# A nanobody against a DUF6894 protein

The surface this nanobody covers runs from one face of a helix, across neighbouring strands, to a loop rich in charged residues. It belongs to a DUF6894 domain-containing protein from Sphingomonas sp. Leaf357. Every structure and binding change described here is a computer prediction rather than an experimental observation.

Target sequence: MPRYFFNIHNDTLTQDYEGREFASLDAAREYAISETRILAAESVRELGHLILDHRIDILTTGHERVATIRFGDVIKIKPHEIGRKS

Starting nanobody: QVQLQESGGGLVQAGGSLRLSCAASGYDYSFGRMGWYRQAPGKEREFVAAIYDDGDTNYADSVKGRFTISRDNAKNTVYLQMNSLKPEDTAVYYCAASRFNFFRPSYWGQGTQVTVSS

Computed backbone of the complex, before any changes:
Amino acid sequence: MPRYFFNIHNDTLTQDYEGREFASLDAAREYAISETRILAAESVRELGHLILDHRIDILTTGHERVATIRFGDVIKIKPHEIGRKS
Amino acid sequence: QVQLQESGGGLVQAGGSLRLSCAASGYDYSFGRMGWYRQAPGKEREFVAAIYDDGDTNYADSVKGRFTISRDNAKNTVYLQMNSLKPEDTAVYYCAASRFNFFRPSYWGQGTQVTVSS
Repeated sequence: MPRYFFNIHNDTLTQDYEGREFASLDAAREYAISETRILAAESVRELGHLILDHRIDILTTGHERVATIRFGDVIKIKPHEIGRKS
Repeated sequence: QVQLQESGGGLVQAGGSLRLSCAASGYDYSFGRMGWYRQAPGKEREFVAAIYDDGDTNYADSVKGRFTISRDNAKNTVYLQMNSLKPEDTAVYYCAASRFNFFRPSYWGQGTQVTVSS
């Protein structure tokens, strides 16, 4: 099974030297989407901000970036009409 | 106040076996990822093995086929069965756990010494 690496680009850069095997890029993307939502929730909880351009990059063993999952790709911000009265 | 406590380290002859345990306390939820790292004198800490919340595992190439990681969620405990030990496996072994399934550990144990004599 191919091994993919998940570099976290938030307030710092965290490089993944371990990697994890997935059956396909699609499986690795599904995993990354789920984990990106968790990271975005932690950014709000711990730091009080959500930076939509923060991301996880998915790389191959050859160090080729094959996907990018941005916080803005997996978080939808919707205005609430009542909130506009402020 | 999450605490990770390793046990099962010691002195063993090459070719022997040891089983490490790491009990977690002070956390109300299951960890996403639990794992083991090791550090030999004068070297950087290196990844050994991880087990994820879905039961999937990940091993460093140097230990594949010799080491087996497992977890008991009822006890919040992770185990490392180390077989066919080599002098190169001599290190302090650290338990690590994360809230997430990513490689980045959130919590570390104090470490347990494993010494493999030739």

Residues are numbered sequentially along each chain, without an antibody numbering scheme. Substitutions are always in the nanobody, and each mutant is built on and compared with the template, the best design so far.

## CDR2 and CDR3 across the target's face

Asn58 in CDR2 hydrogen-bonds to target Arg3 and the Gly19 backbone, while Phe102 in CDR3 nestles among target Phe6, Ile8, Tyr31, Glu35 and Ile56. Does N58F/F102W bring stronger binding? No, predicted binding weakens sharply, and no reliable complex emerges. Phenylalanine cannot make asparagine's side-chain hydrogen bonds, and tryptophan may overfill the pocket; either could be responsible.

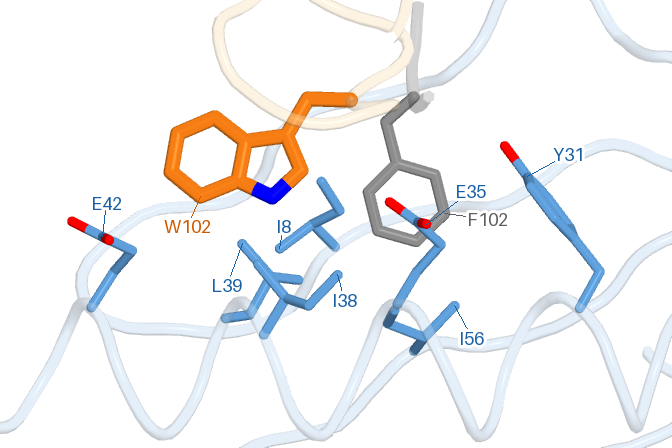
F102W, overlaid on the template's pose near target Ile8, Tyr31 and Glu35, with the old side chain gray, the new one orange and target residues blue. In every panel, a dashed line is a polar contact in that particular model; some don't hold up in repeat predictions, and the text doesn't count them.

Phe100 rests on Ile38 and Glu42 of the target's helix, and Phe103 lies along target Thr14, Gln15, Asp16 and Glu18. Is it true that F100L/F103S would impair recognition? True, recognition is predicted to suffer. The mutant's placement is uncertain, but giving up both rings plausibly removes useful packing surface.

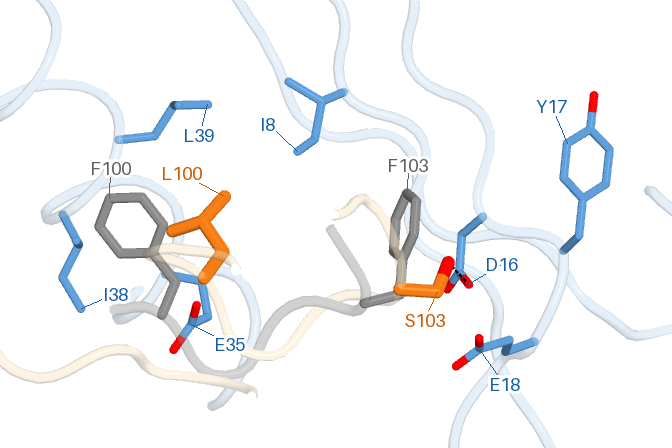
F100L/F103S with target Ile8, Asp16, Glu18, Ile38 and Leu39.

Tyr52 in CDR2 lies against target Arg20. What does Y52D do to binding strength? Predicted strength falls steeply, with no convincing docked structure. Aspartate might seem a natural partner for arginine, but the nanobody's Asp54 and Asp56 already serve that role. Another acid probably crowds their charges while removing the ring that supports the arginine.

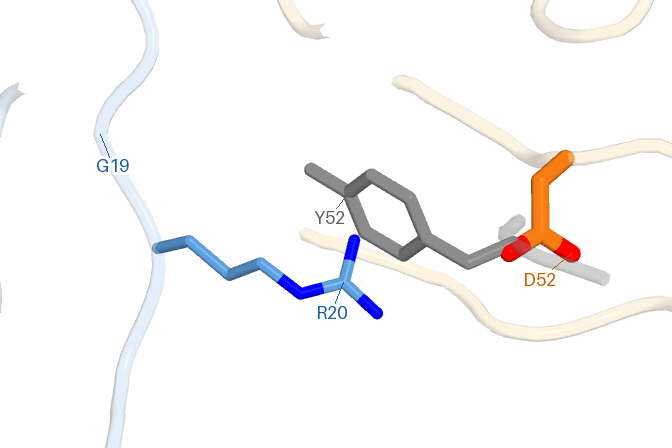
Y52D with target Gly19 and Arg20.

Ser106 in CDR3 has no persistent contact with the target. With S106G, is binding predicted to drop? No, it is predicted to rise, and this mutant becomes the template. Gly106 makes no lasting contact either, but Phe100 now reaches target Leu39, and Asn101 adds packing and a hydrogen bond with target Glu35, while Phe103 leaves target Thr14. Glycine's backbone freedom may let the loop settle better against the helix.

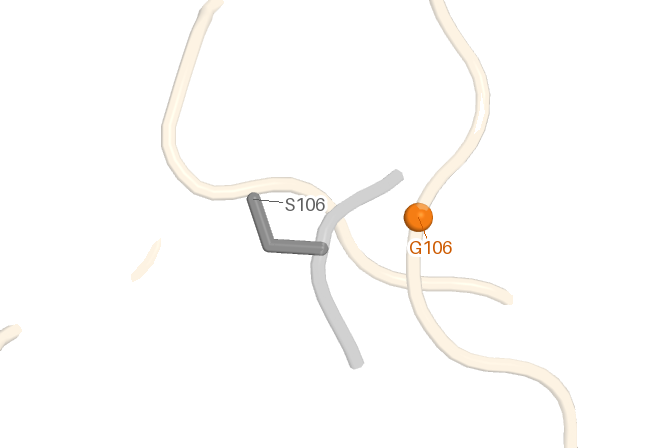
S106G, with no target residue near enough to be drawn.

## CDR3 between the helix and the loop

In this template, Asn101 touches target Tyr31 and hydrogen-bonds to Glu35, and Phe103 covers the target's loop from Gln15 to Glu18. Does N101S/F103M strengthen binding? No, the model predicts weaker binding. Ser101 keeps a hydrogen bond to Glu35 but loses the packing, and Met103 trades the loop for target Ile8. The nanobody's Arg104 also loses its hold on target Ile8 and Glu42, suggesting that the pair disturbs CDR3 more widely.

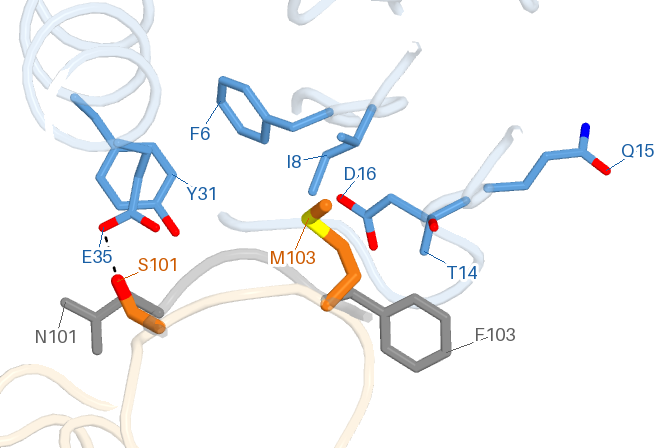
N101S/F103M with target Ile8, Gln15, Asp16, Tyr31 and Glu35.

Would N101I/F103L, replacing that same helix-bound asparagine and loop-bound phenylalanine, impair recognition? Yes, poorer recognition is predicted, and the binding geometry is unresolved. Isoleucine has no side-chain hydrogen bond to offer target Glu35, and leucine lacks a broad, flat face, though their effects cannot be separated.

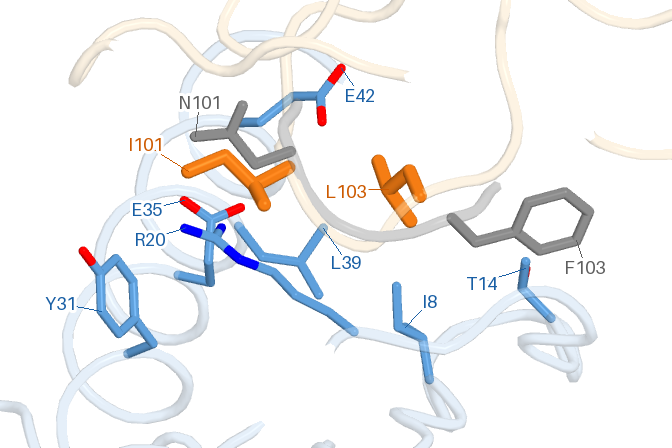
N101I/F103L with target Ile8, Thr14, Tyr31 and Glu35.

## Around the target's Arg20

Asp56 forms a salt bridge with target Arg20, and Pro105 touches target Thr14. How does D56Q/P105Q affect binding strength? It decreases greatly in the prediction, which finds no dependable pose. One substitution removes a complementary charge, and the other may loosen a CDR3 conformation that proline holds in place.

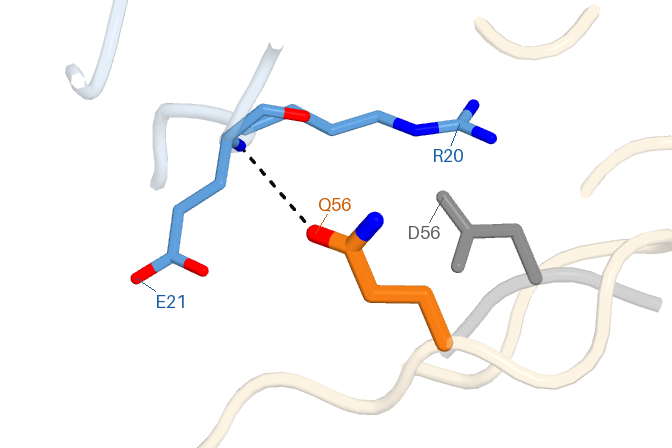
D56Q with target Arg20 and Glu21.

Suppose Y52R replaces the ring lying against target Arg20. Is binding predicted to drop? Yes, and by a wide margin, with the complex left ill-defined. Repulsion between arginines is plausible, but since aspartate also does badly here, losing the tyrosine ring is the simpler shared explanation.

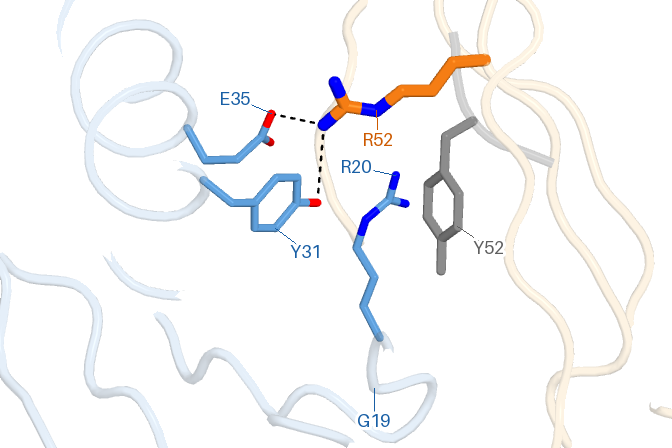
Y52R with target Gly19, Arg20, Tyr31 and Glu35.

D56N swaps the aspartate paired with target Arg20 for a neutral residue of similar shape. Does stronger binding result? No, predicted binding weakens. Asn56 only grazes Arg20, and the nanobody's Phe103 slips off target Gln15. Because this substitution comes alone and changes shape so little, it points to the negative charge as what matters.

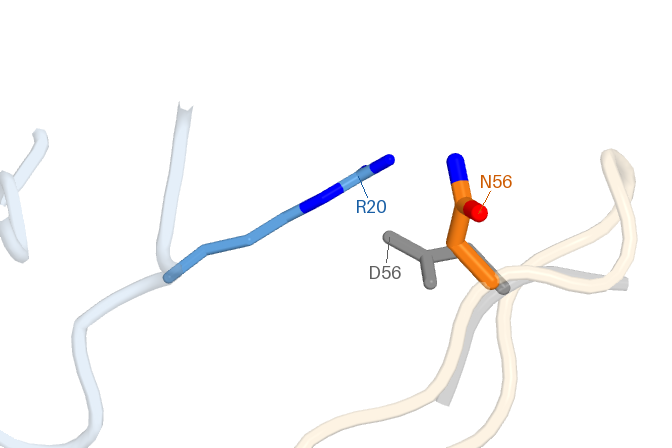
D56N with target Arg20.

## The CDRs at opposite ends of the site

Asn58 bonds to target Arg3 and Gly19, while Phe100 now covers target Ile38, Leu39 and Glu42. Would N58D/F100M impair recognition? Yes, severely, according to the model, which cannot place the nanobody with confidence. Aspartate could attract Arg3 but cannot donate a hydrogen bond as asparagine does, and flexible methionine may cover the helix less well than a ring.

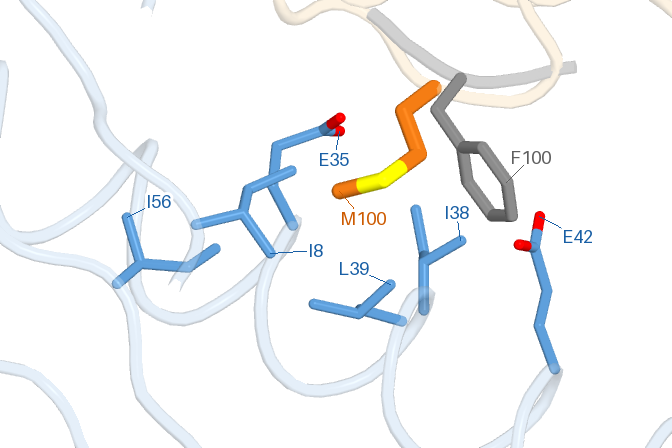
F100M with target Ile38, Leu39 and Glu42.

In CDR1, Tyr29 leans on target Arg45, and Arg33 makes a salt bridge with target Glu18. What is the impact of Y29R/R33L? Predicted binding strength decreases sharply, and no trustworthy arrangement is found. Both changes look electrostatically unfavorable, putting a positive charge near Arg45 and removing the one beside Glu18.

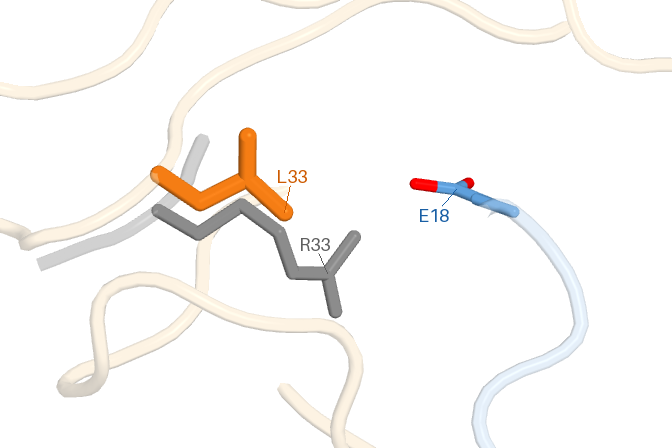
R33L with target Glu18.

Assume Y52W/N58T alters both the ring on target Arg20 and the amide bonded to target Arg3 and Gly19. Is binding expected to drop? Yes, a large drop is predicted, without a settled pose. Tryptophan is aromatic but may be too bulky, and threonine may fall short of asparagine's partners.

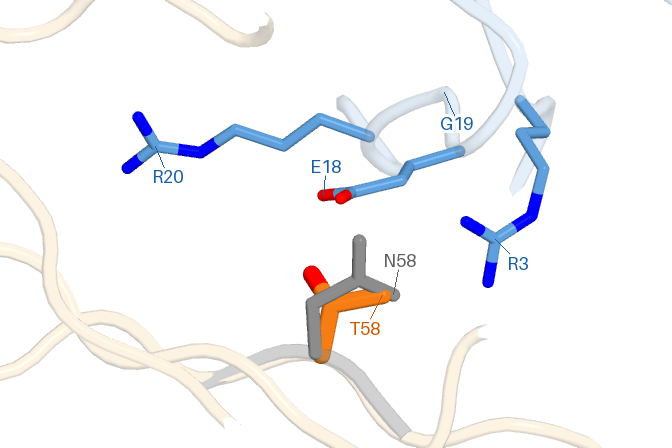
N58T, overlaid on the template's pose, with target Arg3, Glu18, Gly19 and Arg20.

## The hydrophobic pocket and the charged rim

Phe102 fills the pocket between the target's strands and helix, now also touching Ala32 and Leu39. Arg104 lies on target Ile8 and pairs with Glu42. Does F102H/R104G give stronger binding? No, it is predicted to bind more weakly. His102 retains only Leu39, Gly104 has no lasting contact, and the nanobody's Asn101 loses its hydrogen bonds to target Glu35. Polar histidine probably suits this greasy pocket poorly, although the glycine may contribute.

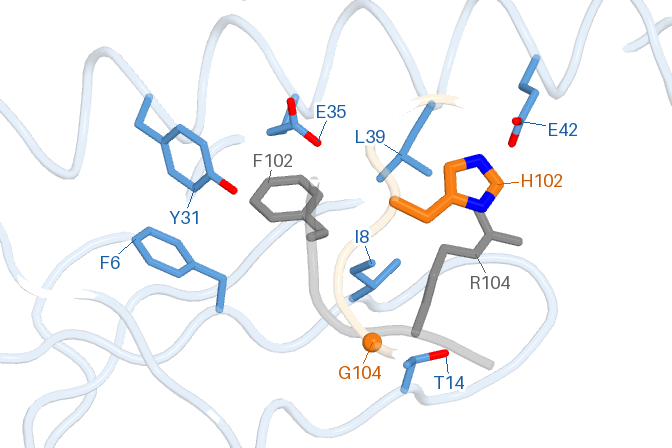
F102H/R104G with target Phe6, Ile8, Tyr31, Glu35, Leu39 and Glu42.

Tyr59 in CDR2 just brushes target Arg3. Is it true that Y59D would impair recognition? Not true; predicted recognition stays about level, and the template is kept. Asp59 forms no steady interaction, so this side chain probably lies too far out to exploit the arginine's charge.

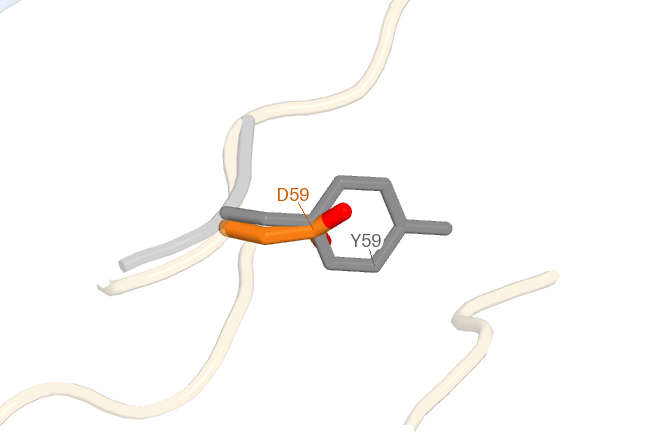
Y59D, with no target residue within drawing range.

Arg33 and Asp54 form salt bridges with target Glu18 and Arg20, respectively. What does R33K/D54Y do to binding strength? The computed strength decreases markedly, and the docking is unreliable. Lysine preserves its position's charge whereas tyrosine does not, making D54Y the likelier cause, though this pair cannot establish that.

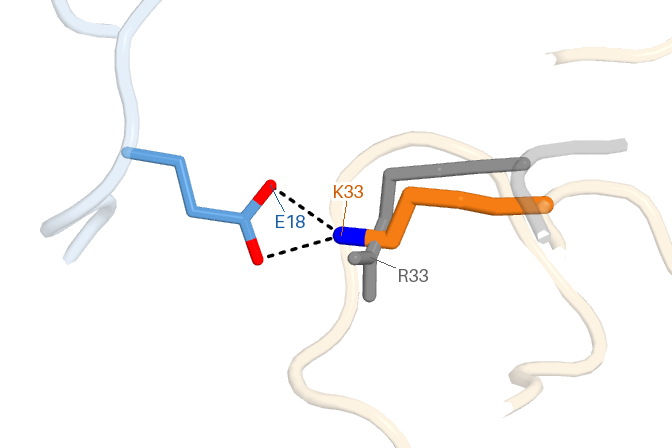
R33K with target Glu18.

Arg99 pairs with target Glu42 and Glu46 but sits near the like-charged Arg45, and Phe102 occupies the hydrophobic pocket. If R99K/F102I is introduced, is binding predicted to drop? No, it is predicted to rise, and both substitutions join the template. Ile102 packs against target Phe6, Ile8, Glu35 and Ile56, and its backbone hydrogen-bonds to Tyr31 and Glu35. Lys99 loses the salt bridges and remains near Arg45, while the nanobody's Arg104 gains target Leu39. A compact hydrophobic side chain may seat the backbone better, but neither substitution is tested alone.

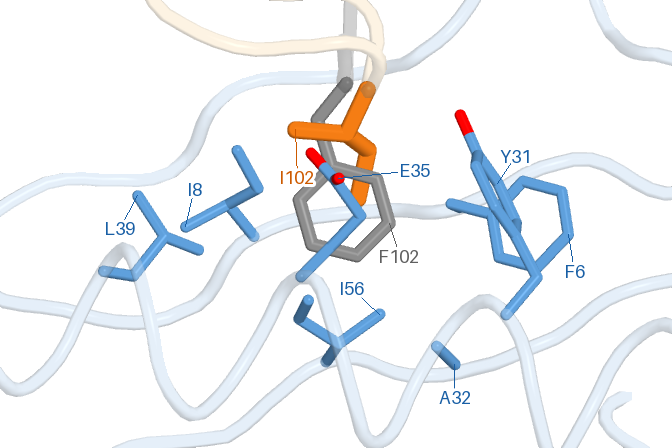
F102I with target Phe6, Ile8, Tyr31, Glu35 and Ile56.

Arg33 still pairs with target Glu18, and Arg104 touches target Ile8 and Leu39 while bridging to Glu42. Does R33K/R104P bring stronger binding? Yes, stronger binding is predicted, and both changes are kept. Lys33 preserves the salt bridge, adding to the suspicion of D54Y in the earlier pair. Pro104 gives up arginine's contacts and rests on target Thr14, while Phe103 moves from target Gln15 and Asp16 onto Ile8 and Leu39. Proline may brace CDR3 in a way that glycine at this position cannot, though the lysine could share the credit.

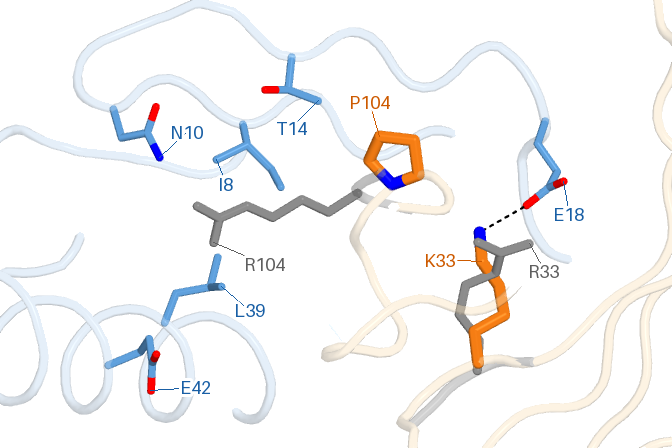
R33K/R104P with target Ile8, Thr14, Glu18, Leu39 and Glu42.

## What this target wants from a binder

The best design carries R33K/R99K/F102I/R104P/S106G. It is predicted to bind far better than the starting nanobody, with moderate confidence in the modelled interface.

Final nanobody: QVQLQESGGGLVQAGGSLRLSCAASGYDYSFGKMGWYRQAPGKEREFVAAIYDDGDTNYADSVKGRFTISRDNAKNTVYLQMNSLKPEDTAVYYCAASKFNIFPPGYWGQGTQVTVSS

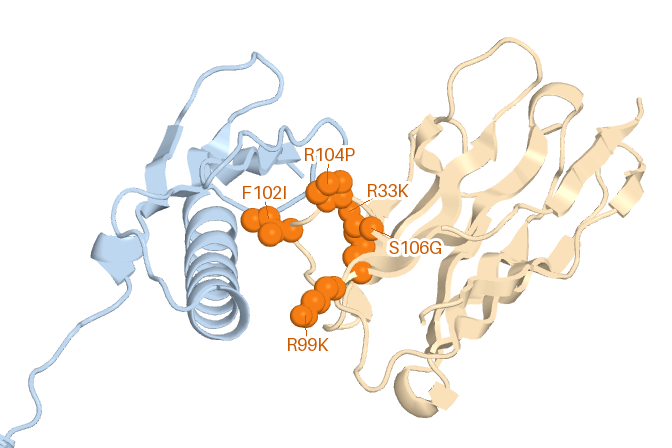
The final complex, with the target pale blue, the nanobody pale orange and the side chains that differ from the start as orange spheres.

On the target's charged loop, the predictions favor keeping the nanobody's Tyr52, Asp54 and Asp56 around Arg20, with the clearest evidence for Tyr52 and Asp56. Target Glu18 suits a positive residue at position 33, supported by framework Tyr37 and Phe47. Asn58 appears worth keeping for target Arg3 and Gly19, although it is only ever changed alongside another residue.

Between the target's strands and helix, the predictions favor a hydrophobic side chain at position 102, isoleucine in the best design, with Phe100 and Phe103 packing nearby and Asn101 against target Tyr31. Lys99 supplies a positive charge, which pairs with target Glu42 in the final model. Gly106, and possibly Pro104, seem to help by shaping CDR3.

The changes to avoid, on these predictions, are charged replacements for Tyr52 and neutralizing the acids beside target Arg20. With less certainty, because they come from paired substitutions, the same goes for a polar or oversized residue at 102 and for removing the rings at 100 and 103.